Replacements in a nanobody against a Methanobacterium DUF429 protein

The target was a DUF429 domain-containing protein from Methanobacterium: MKIIGIDLSGKPENPTGICFLDVHNLHFSTLFENKDILSYIFLKKPSLIVIDAPLSLPKGRCCLSKDCSCSKKGGHFREAEVQMRKYGRTLPLTFRGMRMLTERGIQIAERLKEEYIVLESHPRTIQKILGFSNLYEDLTNYFELPENISEHELDAALLVIAGVFYMHGEFMEFGDVDEGTIILPKNRNINDILNFKTHL

The starting nanobody, numbered sequentially like the target, was: QVQLAESGGGLVQPGGSLRLSCSASGGFSSFFRVGWYRQAPGKQRELVASIFLLENGVTNYADSVKGRFTISRDNVEKRVYLEMNNLKPEDTAVYYCNARKSLKGYWGQGTQVTVSS

Here is the predicted structure of the unmutated complex.
């Protein structure tokens, strides 16, 4: 089982956290440019990619600018954000930081969608559902982690965990499939999910 | 263009059973997941059950149907089924089959399930 989690930043000047699950082991990287992120994915050839970014626009929109002609035809949220509010707080996609993140996420997903299974998820909400109060310490109960791991890389590890739950059928799906969805893990014992993949 | 077709809907009394069927033009070989969704009047479409086509046929169920509904695949007939048992009035909805390749999914036209005394 090969899964990549991507804690995408809104622009290349900021770090993007990467976590790669290779069977049982987590590998971490911090990358910046889209080309380097895509090259990493193409080299690792994962079965599943989980990204912390909106990968689509609200229905009716062609862009997220407030000055765009389509701003009268579409809203500030997708149905996925609306449905996810019962688990976590969401920001409008038209907010400047979210706009940049969404535009970047769409660009990356367009390069991947023909060859890879790509999901959208949300690390803070994953953390809340799984009951992690201290992310680093809680993750060390399940994985060996480097001492100097970044917060972005830890968030990418949460995305990998959501991907493992997804591949075991233990997921929730929020939003309209045609507009785009957010995948979150069900509240399950992580050892039951992770240990099943290790028993041969 | 891929076309999906659902069948097996109808009117049934509470506690009854129905079996929904989904077929795809050209079969399901290019898809990684098939899901059954339902939409009741005035509600959002929701995932009821899904089955992965790539590996061990892993399934997922909404909590509201777990233990009552079973999703399955028949590779010979190239169909995906939803067996619905112990039906309740709250199961009344239009049921849709969805087949996924990546971010893109394909829908059937839907089949009505009505659970009423």
């Amino acid at each position: 089982m090969k899964i990549i989690g991507i804690d995408l930043s809104g622009k290349p000047e900021n770090p993007t956290g990467i976590c790669f699950l290779d069977v049982h082991n987590l590998h971490f990287s911090t990358l910046f440019e889209n080309k380097d992120i895509l090259s990493y994915i193409f080299l690792k050839k994962p079965s599943l990619i989980v990204i912390d970014a909106p990968l689509s626009l609200p229905k009716g929109r062609c862009c997220l600018s407030k000055d765009c002609s389509c701003s009268k035809k579409g809203g500030h949220f997708r149905e996925a954000e609306v449905q996810m509010r019962k688990y976590g707080r969401t920001l409008p996609l038209t907010f400047r930081g979210m706009r940049m993140l969404t535009e970047r996420g769409i660009q990356i997903a367009e390069r991947l969608k023909e060859e890879y299974i790509v999901l959208e998820s949300h690390p803070r909400t994953i953390q809340k559902i799984l009951g992690f109060s201290n992310l680093y310490e809680d993750l060390t109960n399940y994985f060996e982690l480097p001492e100097n791991i970044s917060e972005h890389e830890l968030d990418a590890a949460l995305l990998v965990i959501a991907g493992v739950f997804y591949m075991h059928g233990e997921f929730m799906e929020f939003g309209d499939v045609d507009e785009g969805t957010i995948i979150l893990p069900k509240n399950r014992n992580i050892n039951d999910i992770l240990n099943f993949k290790t028993h041969l | 263009q891929v076309q999906l077709a659902e069948s097996g809907g109808g009117l049934v009394q509470p506690g009854g059973s129905l079996r929904l069927s989904c077929s795809a033009s050209g079969g399901f070989s290019s898809f990684f997941r098939v899901g059954w969704y339902r939409q009741a009047p005035g509600k959002q479409r929701e995932l009821v059950a899904s089955i992965f086509l790539l590996e061990n046929g892993v399934t997922n169920y909404a909590d509201s149907v777990k233990g009552r509904f079973t999703i399955s695949r028949d590779n010979v007939e190239k169909r995906v089924y939803l067996e619905m048992n112990n039906l309740k009035p709250e199961d009344t909805a239009v049921y849709y089959c969805n087949a996924r390749k990546s971010l893109k999914g394909y829908w059937g036209q839907g089949t009505q399930v009505t659970v009423s005394s």

All structures and binding outcomes here were computed, with no measurements behind them.

In the first mutant, Arg100→Asn/Ser102→Ala in the nanobody's CDR3 sharply lowered predicted binding. Arg100 had formed a salt bridge with target Glu173, and Ser102 had hydrogen-bonded to the target backbone at Lys113 and Tyr116. Losing the charge and the hydroxyl could have undone both interactions, but the mutant could not be placed reliably on the target.

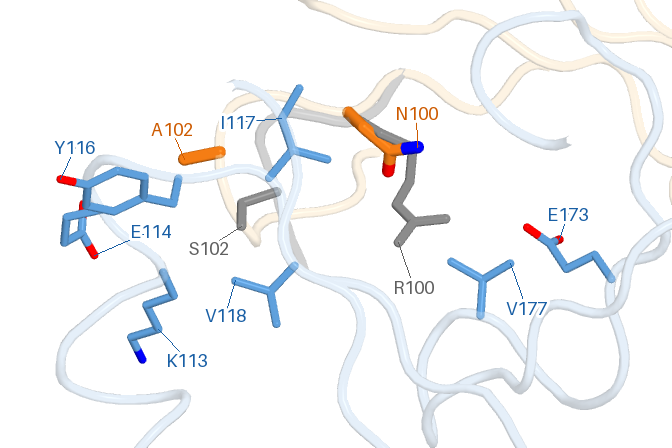
Arg100→Asn/Ser102→Ala overlaid on the parent pose, with old side chains gray, new ones orange and target residues, including Lys113, Tyr116 and Glu173, blue. Only one of the repeated predictions is pictured each time, with dashes for its possible hydrogen bonds; the text follows the consensus of the predictions, so the two can differ.

The Arg33→Tyr/Leu103→Thr mutant was predicted to bind far less strongly than the parent sequence. Arg33, in CDR1, had paired with target Glu173, hydrogen-bonded to Tyr166 and rested against Phe171, while CDR3's Leu103 had touched target Val118. Again no reliable pose emerged, so the lost charge was only a suspect.

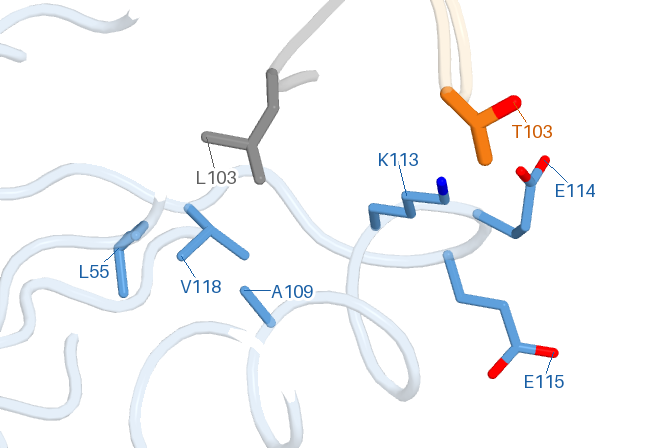
Leu103→Thr overlaid on the parent pose, near target Ala109, Lys113 and Val118.

With Phe32→Tyr/Asn56→Gly, the modelled nanobody gripped the target better, and this became the parent sequence. The CDR1 ring still lay against target Ile117 and Tyr166 and, now bearing a hydroxyl, gained a hydrogen bond to the latter. Position 56 in CDR2 made no lasting contact either way, although glycine could have helped indirectly.

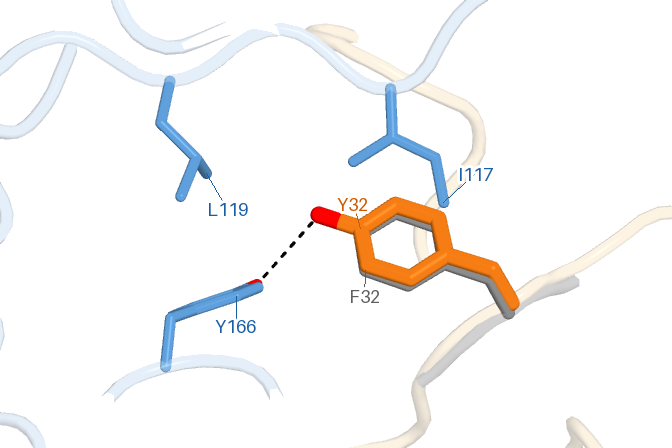
Phe32→Tyr beside target Ile117 and Tyr166.

As far as predicted binding went, Ser50→Ala/Phe52→Leu in CDR2 was beneficial, and both replacements were kept. Leu52 held on to target Tyr166 and Met167 but gave up Phe171, which position 50 still only grazed. The nanobody's Leu54 reached target Met167, its Leu103 reached Ala109, and its Asn60 traded a hydrogen bond to Lys186 for one to the Gly169 backbone. The smaller leucine may have let the loops settle, even though Tyr32 lost its hydrogen bond.

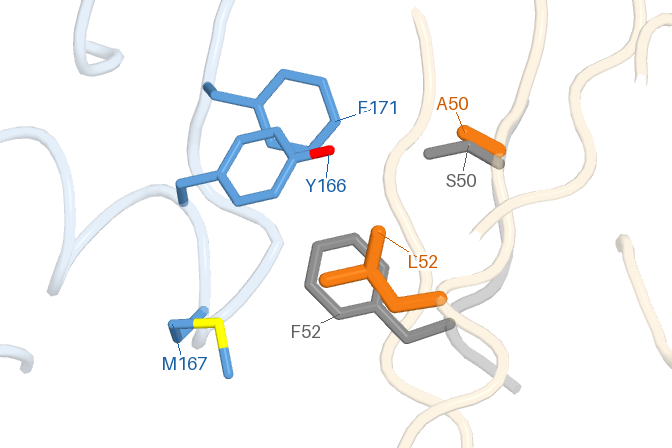
Ser50→Ala/Phe52→Leu beside target Tyr166, Met167 and Phe171.

Computed binding under Ala50→Ile/Leu103→Ile was roughly preserved, and the parent sequence stayed. The larger Ile50 reached target Phe171, whereas Ile103 kept target Lys113 but lost Ala109 and Val118. Framework residues Tyr37 and Gln44 also lost hydrogen bonds, so gains and losses perhaps cancelled.

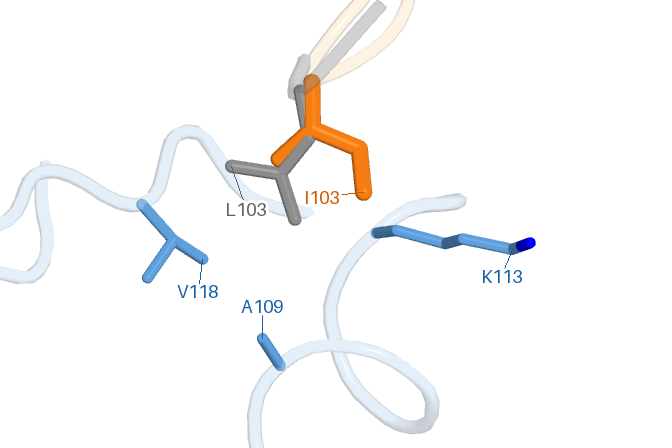
Leu103→Ile near target Ala109, Lys113 and Val118.

Here Val58→Phe/Leu103→Val kept predicted binding steady and was not retained. In CDR2, Phe58 maintained the contact with target His168 and added Phe196, possibly offsetting the shorter Val103, which touched only target Lys113.

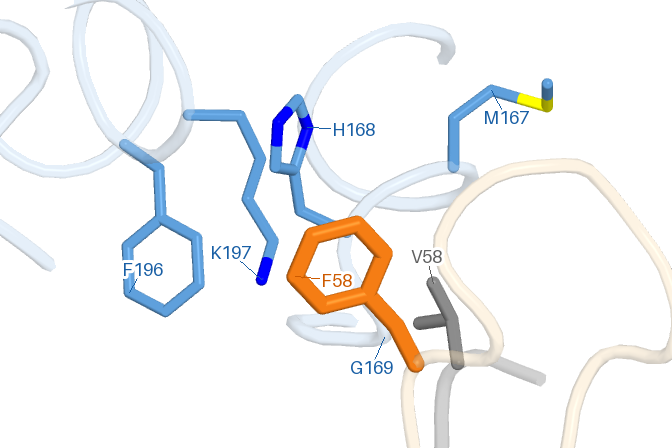
Val58→Phe near target His168 and Phe196.

The Tyr32→Ala/Leu103→Val mutant was expected to bind less strongly than the parent sequence. Ala32 still touched target Ile117, but Val103 scarcely reached target Lys113, and Ser102 shifted a hydrogen bond from that residue's backbone to Val118's. Since Val103 had just been tolerated with another partner, the missing ring seemed the likelier cause.

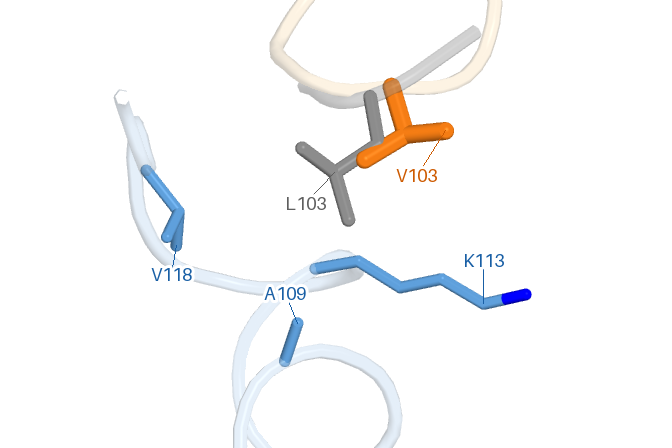
Leu103→Val near target Ala109, Lys113 and Val118.

With Asn98→Met/Leu103→Asp in CDR3, the predicted grip was about the same, and neither replacement was kept. Met98 lay against target Val177, which asparagine had only brushed. Asp103 exchanged hydrophobic contacts for a salt bridge to target Lys113, but repulsion from nearby Glu110 may have limited its value.

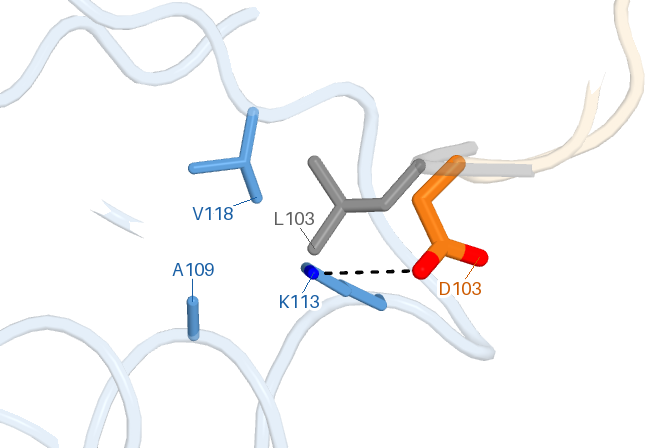
Leu103→Asp near target Ala109, Lys113 and Val118.

For computed binding, Arg33→Phe/Arg100→Asn was severely detrimental. Phe33 merely skimmed target Tyr166 and Phe171, replacing neither arginine's hydrogen bond to Tyr166 nor its salt bridge to Glu173, and CDR3 contacts loosened too. Arg100 had hardly engaged the target in this parent sequence, which pointed to Arg33 as the greater loss.

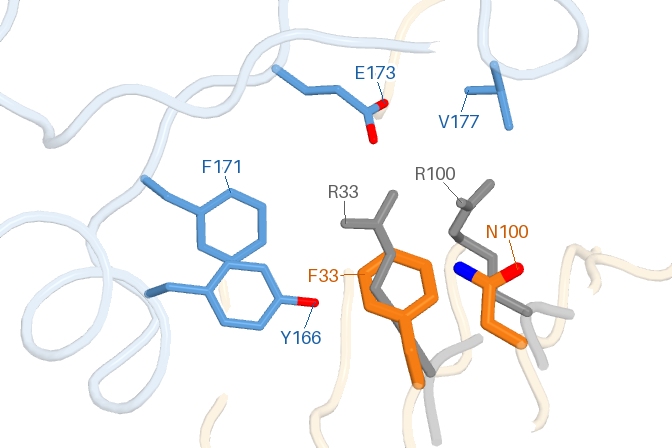
Arg33→Phe/Arg100→Asn beside target Tyr166, Phe171, Glu173 and Val177.

Predicted binding under Asn98→Ser/Leu103→Pro was impaired. Position 98 stayed marginal, while Pro103 made only glancing contacts where leucine had leaned on target Ala109, Lys113 and Val118. Neighbouring Ser102 lost its hydrogen bond to the target's Lys113 backbone, suggesting that proline's constrained geometry disturbed the loop.

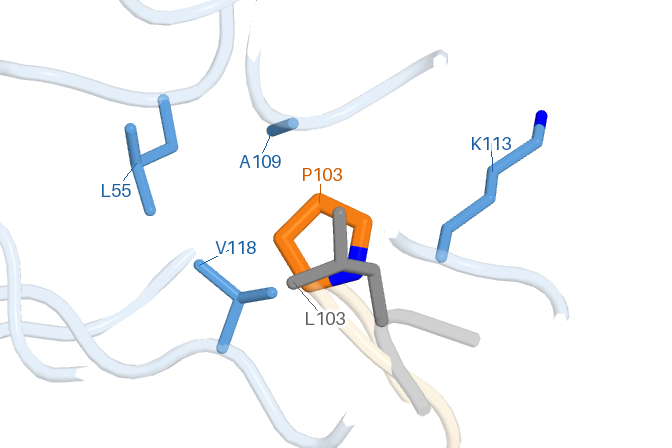
Leu103→Pro near target Leu55, Ala109, Lys113 and Val118.

Here Ser30→Leu/Val58→Pro left modelled binding about level, and the parent sequence stood. Position 30 in CDR1 had no persistent contact before or after. Pro58 touched target Met167 as well as His168, without evident benefit in this pairing.

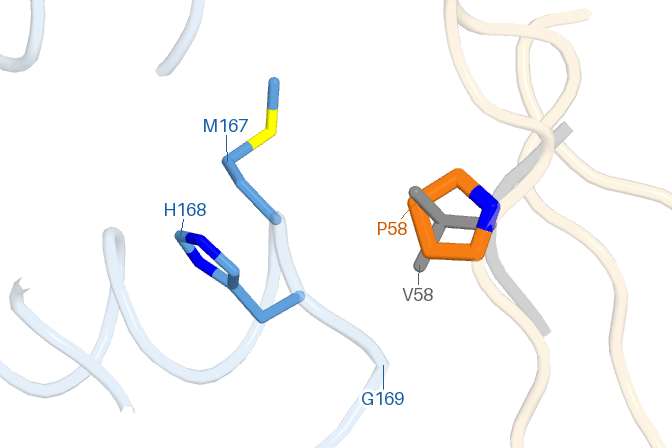
Val58→Pro beside target Met167, His168 and Gly169.

The Tyr32→Leu/Ser102→Gln mutant was predicted to bind much less strongly than the parent sequence. Leu32 retained the contact with target Ile117, but Gln102 lost serine's hydrogen bonds to the target backbone, and Leu103 came off target Ala109 and Val118. Glutamine was probably too long to bond as serine had, though removing the ring at 32 may also have counted.

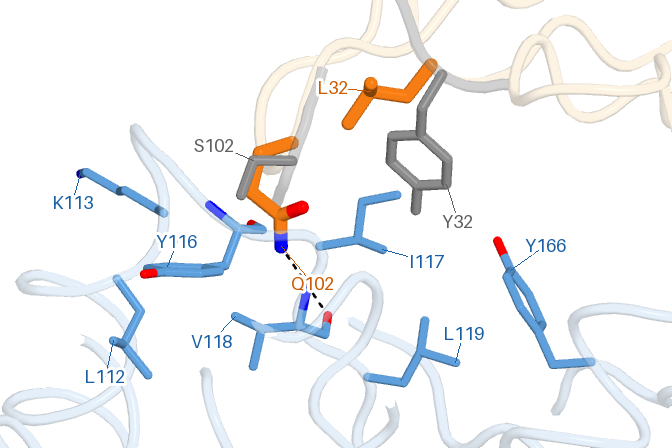
Tyr32→Leu/Ser102→Gln near target Lys113, Tyr116, Ile117 and Tyr166.

With Val58→Asn/Asn98→Trp, the modelled nanobody gripped the target worse. Locally both gained: Asn58 hydrogen-bonded to the backbone of target Met167, and Trp98 sat against target Val177. However, framework Gln44 lost its hydrogen bonds to target Glu79 and Gln83, and framework Leu47 left target Glu173, so accommodating the new side chains may have displaced the framework.

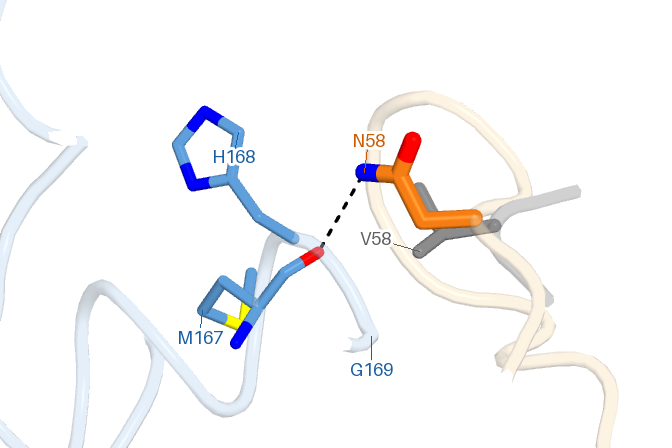
Val58→Asn beside target Met167, His168 and Gly169.

As far as predicted binding went, Tyr32→His/Val58→Pro was beneficial, and it became the parent sequence. His32 kept target Ile117 and restored both packing and a hydrogen bond with Tyr166, while Pro58 again spanned target Met167 and His168. CDR3 shifted too, with Ser102 bonding to the target backbone at Val118 instead of Lys113, and Leu103 exchanging target Ala109 for Leu55. Proline's earlier neutral showing hinted that the compact, polar histidine ring mattered, but it was never tested alone.

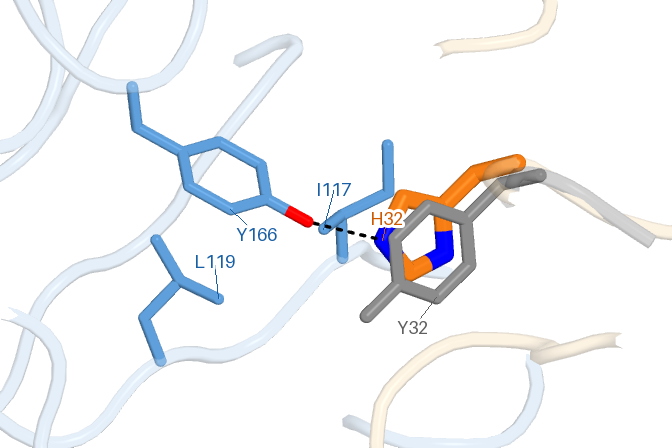
Tyr32→His beside target Ile117, Leu119 and Tyr166.

Computed binding under His32→Gly/Leu52→Ile was badly impaired. Lacking a side chain, Gly32 lost target Tyr166 and nearly lost Ile117, while Ile52 swapped target Met167 for Phe171. The missing ring was a plausible cause, though isoleucine's different branching could have contributed.

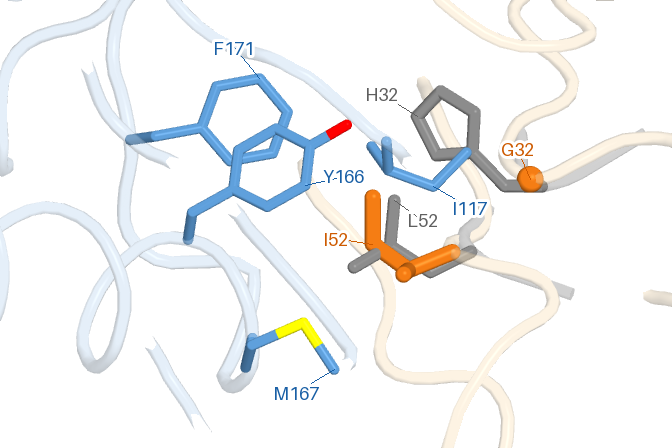
His32→Gly/Leu52→Ile near target Ile117, Tyr166, Met167 and Phe171.

Here Ser102→Phe/Leu103→Trp held predicted binding about steady and was not adopted. Phe102 lay along target residues Glu114 to Ile117, and Trp103 covered target Leu55, Ala109, Lys113 and Val118. This broader packing apparently compensated for losing serine's hydrogen bonds and His32's hold on target Tyr166.

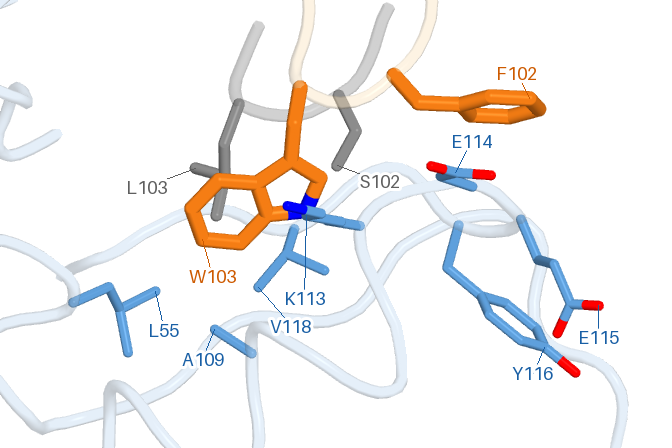
Ser102→Phe/Leu103→Trp near target Leu55, Lys113, Tyr116 and Val118.

The best design carried Phe32→His/Ser50→Ala/Phe52→Leu/Asn56→Gly/Val58→Pro and was predicted to bind far better than the start, with a confidently modelled interface: QVQLAESGGGLVQPGGSLRLSCSASGGFSSFHRVGWYRQAPGKQRELVAAILLLEGGPTNYADSVKGRFTISRDNVEKRVYLEMNNLKPEDTAVYYCNARKSLKGYWGQGTQVTVSS

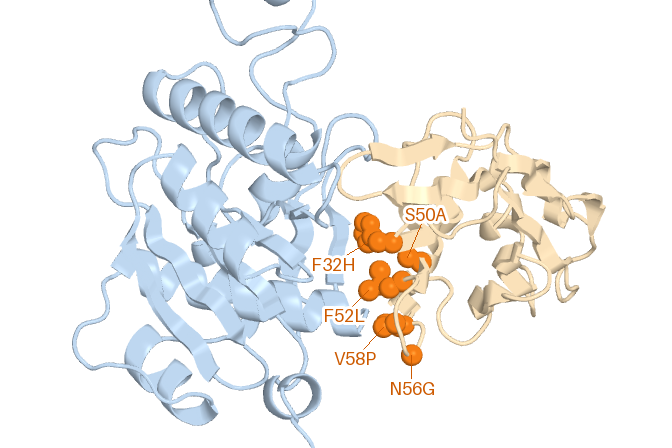
The final complex, with the target pale blue, the nanobody pale orange and side chains differing from the start as orange spheres.

Although paired replacements left individual contributions uncertain, the predictions favored a nanobody with a hydrogen-bonding ring at 32 against target Ile117 and Tyr166, and arginine at 33 opposite target Glu173. In CDR2 they favored nonpolar Leu52, Leu54 and Pro58 over the target's Tyr166, Met167 and His168. In CDR3, Ser102 suited the exposed target backbone, with Leu103 against target Val118, though a large aromatic pair did about as well and position 103 tolerated several side chains. Framework residues Tyr37, Gln44, Asn60 and Trp107 supplied further hydrogen bonds that seemed worth preserving. The predictions disfavored mutants that removed the ring at 32 or the charge at 33, put proline at 103, gave up Ser102's hydrogen bonds without broad packing in return, or gained local contacts at the framework's expense.